Student: What is the starting design, and how does it sit on its target, an antitoxin VbhA family protein from Burkholderiaceae?

The target sequence is: MAKKLNSTERQRELRERFRQADAISRLEGYEPDDFEEAQKERLIVGEITAEEFIAIMAAYAREGALGRMR

The starting binder is: QVQLQESGGGLVQAGGSLRLSCTYSGQTSGIFLMGWFRQAPGKERETVATIRIGTGRTQYADAVKGRFTISRDNAKDTVYLEMNSLKPEDTAVYYCASFDLDPYGGGFDNWGQGTQVTVSS

Structure prediction before any mutation:
Amino acid sequence: MAKKLNSTERQRELRERFRQADAISRLEGYEPDDFEEAQKERLIVGEITAEEFIAIMAAYAREGALGRMR
Amino acid sequence: QVQLQESGGGLVQAGGSLRLSCTYSGQTSGIFLMGWFRQAPGKERETVATIRIGTGRTQYADAVKGRFTISRDNAKDTVYLEMNSLKPEDTAVYYCASFDLDPYGGGFDNWGQGTQVTVSS
């Protein structure tokens, strides 16, 4: 894969965007798990796109519903 | 570049139900959160419920927990707010809004024009 990492400035912007989104989600005491944090990092550094991140998290949620069995 | 269109508002008696819809279109692939907000006359706009598009995880304001449900239909690019056991204090203009992961804005980036919900006693 020849995909380039995001610039330092874009990484900072994405981290701030996630910080804002997570603050909104904490109305219910939400805490992101290690898998979600890992996928956020992949998006932030540029390994995956926003669309890919959303699809990955959708698949993860489906697997979690079937078996939080680890 | 995201367009939001609300529908489903109206007049209902206390104890009744309504279902609001919000259809989103345009460049929607980066939308991370959708939310319903409301503003009663003379009050500040407040969050009612939010949903994460990928995971479907939801959050609710305390005042609506157990009565309102936010949900999403992936196939139709539509978010719903099902409102049950409505009270006069739920009377407000309800807004749909989106939060894109693209870093060009603070808070929710795009807003619908609002739909009036009036709950009579």
């Amino acid at each position: 894969m020849a995909k380039k990492l995001n610039s330092t400035e874009r990484q900072r912007e994405l981290r701030e965007r996630f910080r804002q989104a997570d603050a909104i989600s904490r109305l219910e005491g939400y805490e992101p798990d290690d898998f979600e944090e890992a996928q956020k990092e992949r998006l932030i550094v540029g390994e995956i796109t926003a669309e890919e991140f959303i699809a990955i998290m959708a698949a993860y949620a489906r697997e979690g519903a079937l078996g939080r069995m680890r | 570049q995201v367009q939001l269109q609300e529908s489903g508002g109206g007049l209902v008696q206390a104890g009744g139900s309504l279902r609001l819809s919000c259809t989103y279109s345009g460049q929607t692939s980066g939308i991370f959160l959708m939310g319903w907000f409301r503003q009663a006359p003379g009050k500040e706009r407040e969050t009612v419920a939010t949903i994460r598009i990928g995971t479907g995880r939801t959050q609710y304001a305390d005042a609506v927990k157990g009565r309102f449900t936010i949900s999403r239909d992936n196939a139709k690019d539509t978010v719903y707010l099902e409102m049950n056991s409505l009270k006069p204090e739920d009377t407000a203009v309800y807004y749909c809004a989106s939060f894109d992961l693209d870093p060009y804005g603070g808070g929710f980036d795009n807003w619908g024009q609002g739909t009036q919900v009036t709950v009579s006693s």

Tutor: It is a nanobody, numbered sequentially along its chain rather than by an antibody scheme. All structures and outcomes here are computed, with no measurements of binding behind them.

All three binding loops meet a mostly helical surface. The binder's Phe32 and Leu33 in CDR1, with Phe99, Leu101 and Phe108 in CDR3, cover a hydrophobic patch that includes the target's Phe18, Ala21, Ile24 and Phe53. CDR3 also holds target Arg17 through backbone hydrogen bonds and a salt bridge from binder Asp109. In CDR2, Arg52 pairs with the target's Asp22 and Glu36.

Student: What does G30E/I31T do in CDR1?

Tutor: It is predicted to be harmful. Binder Gly30 only grazes the target's Ala50 and Ile54, and binder Ile31 just reaches that same Ile54. The mutant has no reliable pose. Added charge and polarity may suit this nonpolar edge poorly, but the two substitutions cannot be judged separately.

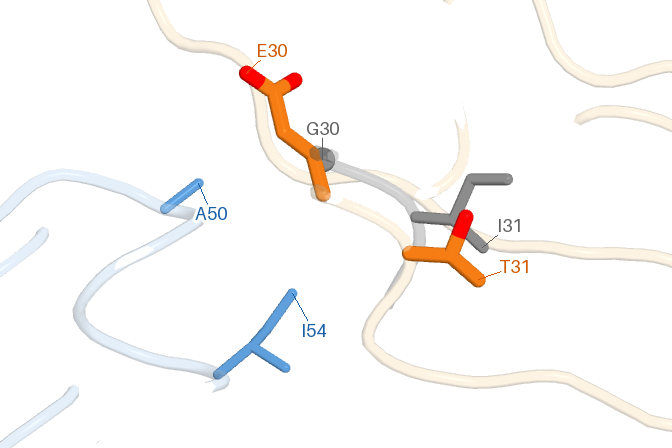
G30E/I31T beside target Ala50 and Ile54, with old side chains in gray, new ones in orange and target residues in blue. Only one of the repeated predictions is pictured each time, with dashes for its possible hydrogen bonds; the text follows the consensus of the predictions, so the two can differ.

Student: How about G54F/G105T?

Tutor: This pair is also predicted to be harmful. Gly54 in CDR2 lies lightly against the target's Ile54, Met57 and Ala58, while the backbone of Gly105 in CDR3 hydrogen-bonds to target Arg17. Either site might need glycine's small size or flexibility, though the mutant is placed too uncertainly to tell.

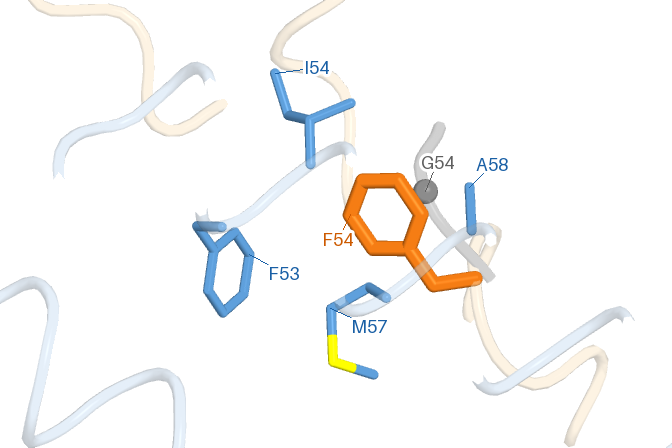
G54F with target Phe53, Ile54, Met57 and Ala58.

Student: And T50R, in CDR2?

Tutor: The prediction is that it is harmful. Binder Thr50 brushes target Ile24, and no dependable arrangement emerges with arginine. A long, charged side chain probably fits badly beside that hydrophobic residue.

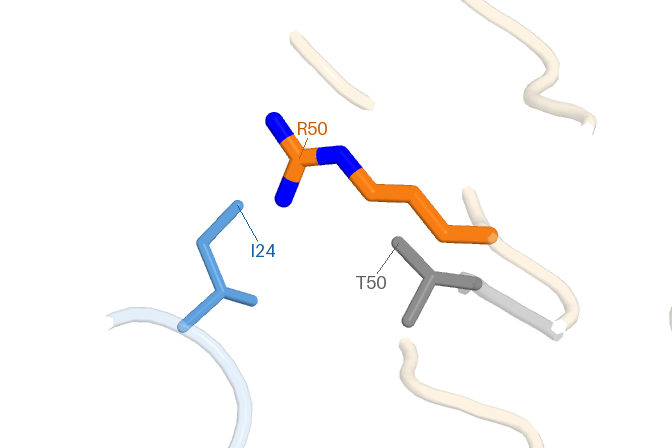
T50R next to target Ile24.

Student: What happens with F99Q in CDR3?

Tutor: It is predicted to be very harmful, so the starting design remains the running best. Binder Phe99 lies across the target's Arg17, Gln20, Ala21 and Ile24, spanning successive helical turns. With glutamine the pose becomes uncertain, suggesting that a flexible polar chain cannot replace the broad, flat ring.

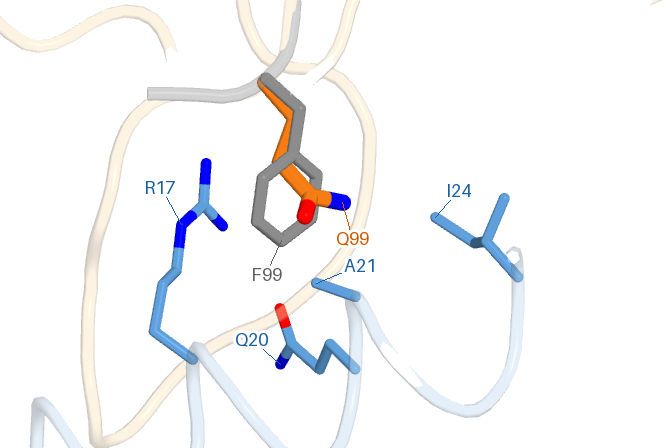
F99Q laid onto the earlier design's pose, with target Arg17, Gln20, Ala21 and Ile24.

Student: What about F32I/L33I in CDR1?

Tutor: That is predicted to be helpful, and it becomes the running best. Binder Phe32 touches the target's Phe18, Ala21 and Phe53, whereas Ile32 keeps only Phe18. Binder Ile33 rests on target Ala21 and Ile24, as leucine does. Elsewhere, binder Ile53 gains packing against target Ile54, and binder Gln59 bonds to the backbone of target Ser25. Against that, binder Gly107 loses its bond to target Gln20, and binder Arg52 comes near the like-charged target Lys40. The gain may come from CDR2 settling differently, but neither substitution can take the credit alone.

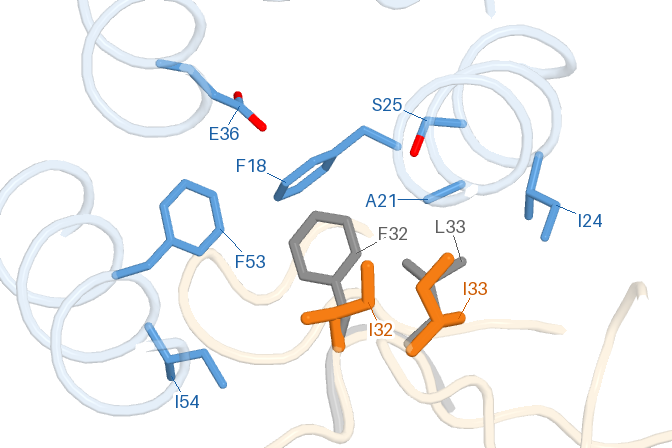
F32I/L33I among target Phe18, Ala21, Ile24, Ser25, Glu36, Phe53 and Ile54.

Student: On that background, how does I33F/T50A fare?

Tutor: It is predicted to be strongly harmful. The binder's Ile33 and Thr50 both lean on target Ile24 in the running best, and the mutant cannot be placed with confidence. Enlarging one side chain while trimming the other may spoil the fit around it.

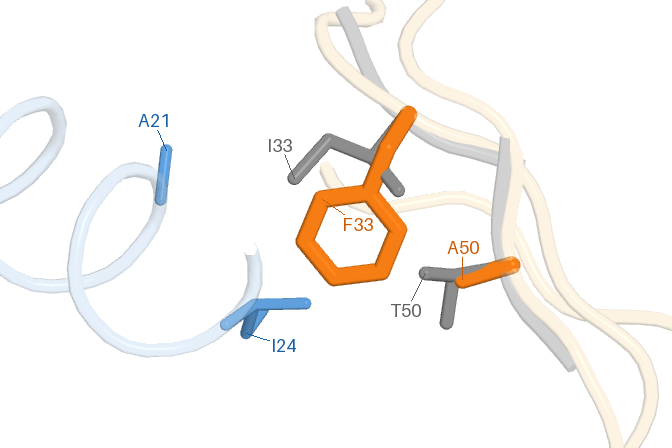
I33F/T50A overlaid on the earlier design's pose, with target Ala21 and Ile24.

Student: What does I31L do?

Tutor: It is very harmful in the prediction. Binder Ile31 makes only a glancing contact with target Ile54, yet leucine leaves no trustworthy pose. The contacts do not explain so large an effect.

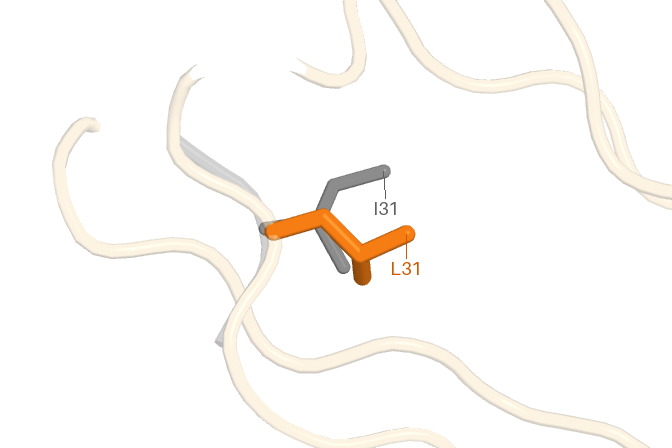
I31L, with no target residue close enough to be drawn.

Student: And S29H, in the same loop?

Tutor: That is predicted to be harmless, with no real gain, so it is not carried forward. Binder Ser29 skims the target's Ala50, Glu51 and Ile54, and histidine settles against Glu51. A closer contact need not make a better design.

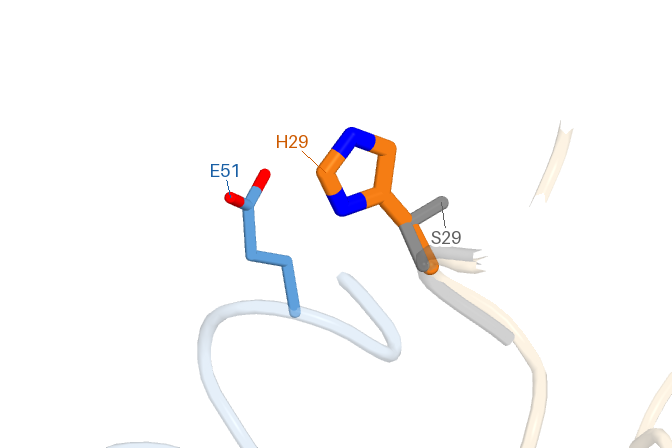
S29H beside target Glu51.

Student: What comes of I53F/G54L in CDR2?

Tutor: The pair is predicted to be severely harmful. Binder Ile53 rests against target Ile54, and binder Gly54 sits just off the same helix, near Met57 and Ala58. The new contacts are uncertain. Both mutants that enlarge Gly54 do worse, which hints at limited room, though each carries a second substitution.

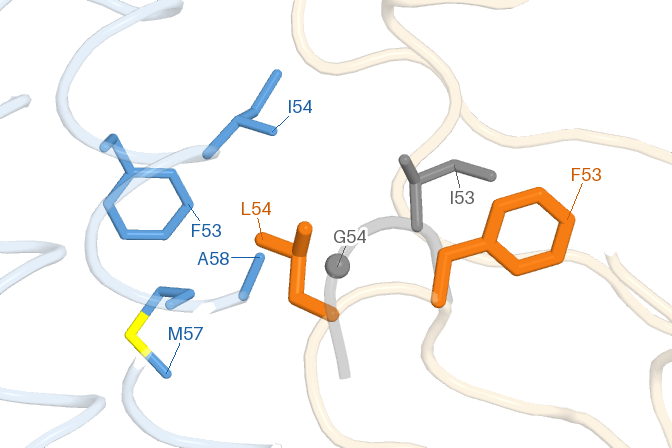
I53F/G54L with target Phe53, Ile54, Met57 and Ala58.

Student: How does Q59Y/F99L compare?

Tutor: It is predicted to be harmful. In CDR2, Gln59 touches the target's Ser25 and Glu28 and bonds to the Ser25 backbone. Tyrosine gives up that bond and lies against target Leu27 and Glu28. Binder Leu99 keeps only target Ala21 from the ring's broad footprint. Binder Gly107 trades its bond with target Arg17 for one with Gln20, binder Ile53 leaves target Ile54, and framework Lys65 loses its salt bridge to target Glu28. Thinner packing at 99 would fit the F99Q result, but either substitution could contribute.

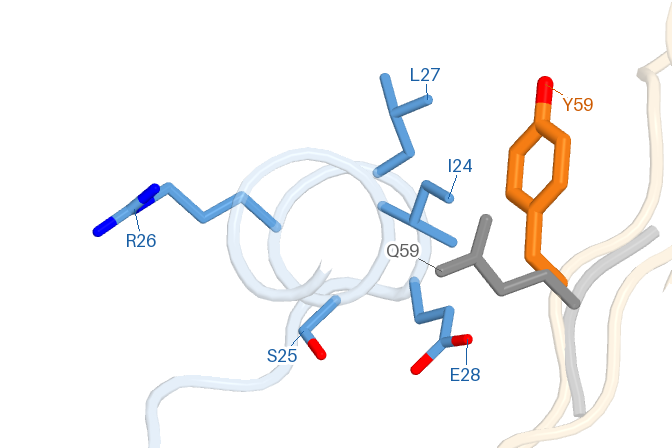
Q59Y with target Ile24, Ser25, Arg26, Leu27 and Glu28.

Student: What about I31P/T55H?

Tutor: A very harmful effect is predicted. Binder Ile31 hardly reaches target Ile54, while Thr55 in CDR2 sits against target Met57. Proline could distort CDR1, or histidine could crowd the methionine, but there is no reliable pose to decide between them.

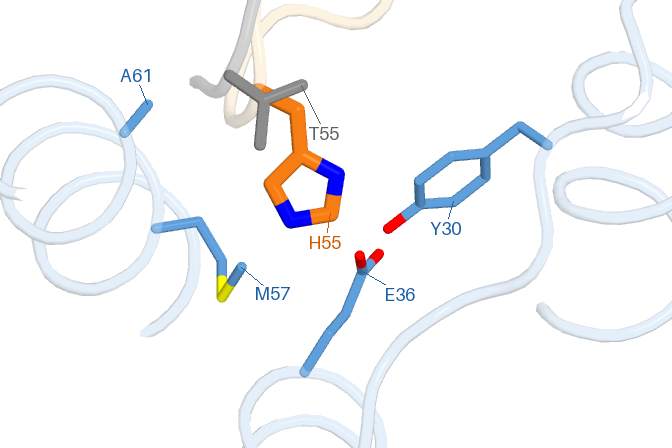
T55H laid onto the earlier design's pose, with target Tyr30, Glu36, Met57 and Ala61.

Student: And F99W?

Tutor: Tryptophan is predicted to be highly harmful. Phenylalanine's fit along the target helix from Arg17 to Ile24 gives way to an uncertain placement. Aromatic character is apparently not enough, and together with the glutamine and leucine mutants this suggests that the site selects for phenylalanine's size and shape.

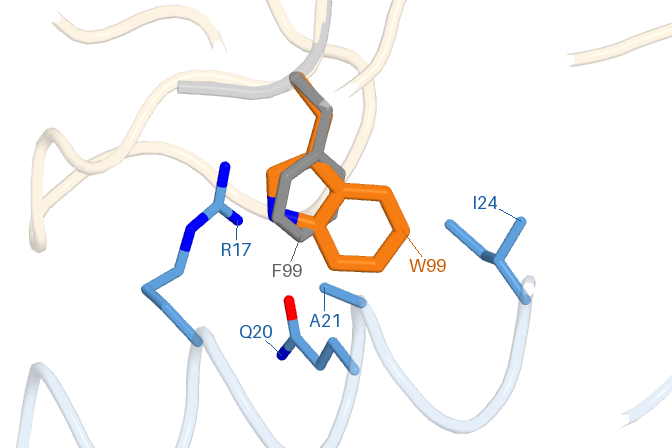
F99W overlaid on the earlier design's pose, with target Arg17, Gln20, Ala21 and Ile24.

Student: What does D102G/P103D do in CDR3?

Tutor: It is predicted to be harmless but no improvement, and the running best stays. Binder Asp102 forms a salt bridge with target Arg10, which glycine scarcely touches. Binder Pro103 packs against target Arg17, whereas Asp103 makes a backbone hydrogen bond to it. The binder's Tyr104 also gains contact with target Glu13, and its Gly107 bonds to target Gln20. The gains and losses seem to cancel.

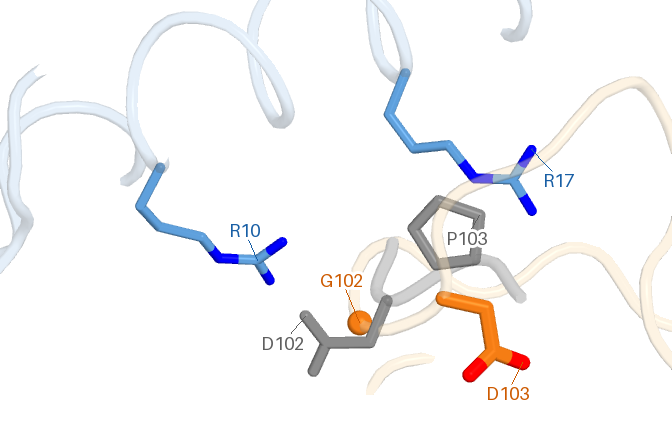
D102G/P103D beside target Arg10 and Arg17.

Student: How about T55F/L101D?

Tutor: That mutant is predicted to be very harmful. Binder Thr55 touches target Met57, and Leu101 in CDR3 nestles among the target's Leu14, Phe18 and Leu43. No convincing pose remains afterwards. Burying a carboxylate among those hydrophobic residues is probably costly, although the added bulk at 55 may matter too.

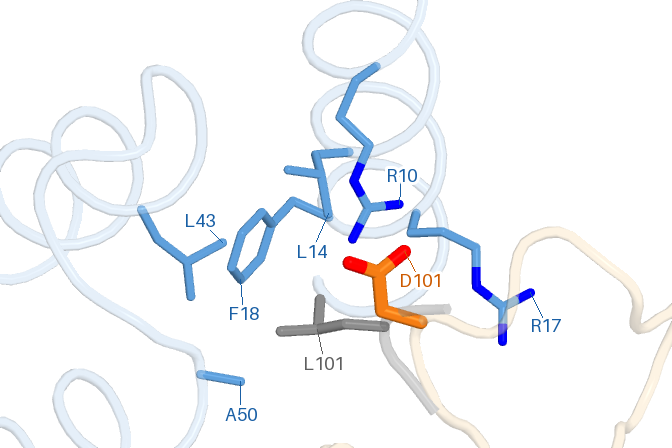
L101D laid onto the earlier design's pose, with target Arg10, Leu14, Arg17, Phe18, Leu43 and Ala50.

Student: What happens with R52Y in CDR2?

Tutor: It is predicted to be helpful and gives the new running best. Binder Arg52 makes salt bridges to the target's Asp22 and Glu36 and a hydrogen bond to its Ser25, but lies near its positive Lys40. Tyrosine instead hydrogen-bonds to Asp22. The pose shifts: binder Ile32 gains target Ala50 and Phe53, and binder Thr47 meets target Ile24. Meanwhile binder Ile33 leaves target Ala21 and Ile24, and binder Ile53 leaves target Ile54. A neutral hydrogen-bonding ring may suit this patch of mixed charge better than arginine, despite the lost salt bridges.

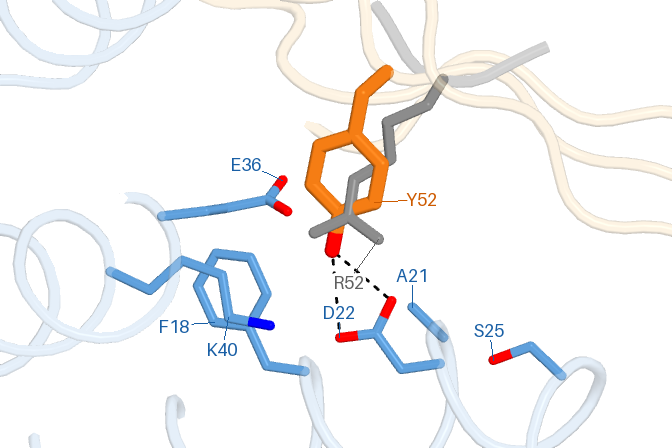
R52Y among target Phe18, Ala21, Asp22, Ser25, Glu36 and Lys40.

Student: With that in place, what does I32Y/P103A do?

Tutor: This is predicted to be helpful too, and both substitutions are kept. Binder Ile32 touches the target's Ala50 and Phe53, while Tyr32 spreads over its Phe18, Ala21, Phe53 and Ile54. Binder Pro103 only brushes target Arg10, and alanine brushes Arg10 and Arg17. The pose shifts again, returning binder Ile33 to target Ala21 and putting binder Thr50 against target Ile24 in place of Thr47. Binder Tyr52 moves its hydrogen bond from target Asp22 to the backbone of Ala21, and binder Arg57 loses a salt bridge to Asp22. Broader packing at 32 is a plausible reason for the gain, but no mutant isolates it.

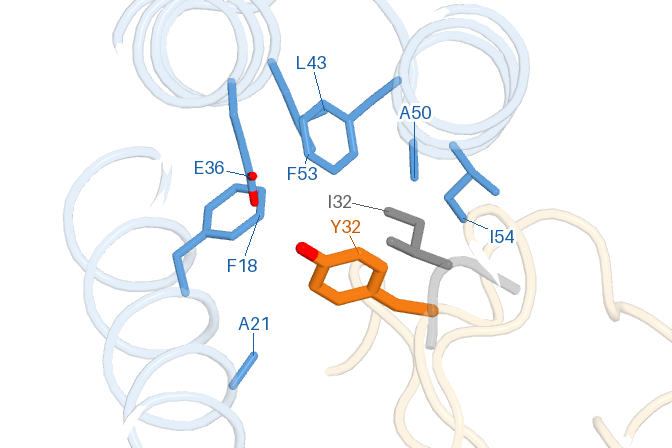
I32Y among target Phe18, Ala21, Glu36, Leu43, Ala50, Phe53 and Ile54.

Student: Which design is best overall?

Tutor: The one carrying F32Y/L33I/R52Y/P103A relative to the start. It is predicted to be far better than the starting design, with moderate confidence in its modelled interface.

Its sequence is: QVQLQESGGGLVQAGGSLRLSCTYSGQTSGIYIMGWFRQAPGKERETVATIYIGTGRTQYADAVKGRFTISRDNAKDTVYLEMNSLKPEDTAVYYCASFDLDAYGGGFDNWGQGTQVTVSS

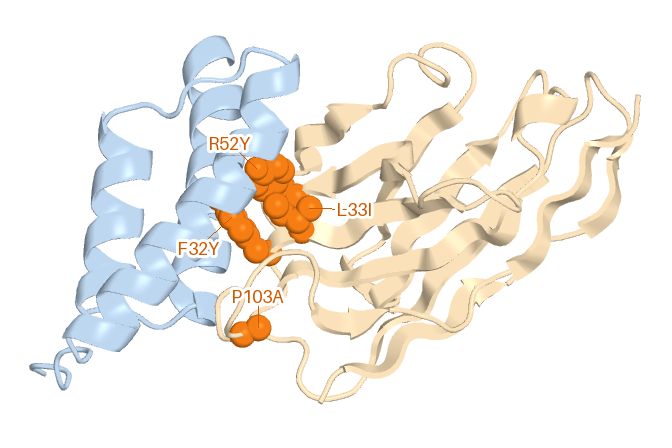
The whole final complex, with the target in pale blue, the binder in pale orange and side chains that differ from the start as orange spheres.

Student: So what does this target want from a binder?

Tutor: The predictions favor closely fitted hydrophobic cover for its helices. That means phenylalanine at binder position 99, across target Arg17, Gln20 and Ala21, with the binder's Tyr32 and Leu101 around target Phe18, Phe53 and Ile54. Modest side chains, Ile33 and Thr50, meet the target's Ala21 and Ile24. Around this core, the predictions favor tyrosine over arginine at binder position 52, near target Ser25, and a CDR3 whose backbone and Asp109 hold target Arg17.

They argue against glutamine or tryptophan at binder position 99, arginine at 50 and replacing Ile31. Less certainly, because the evidence comes from paired substitutions, they also argue against charge at 101 and extra bulk at 33 or at 53 to 55.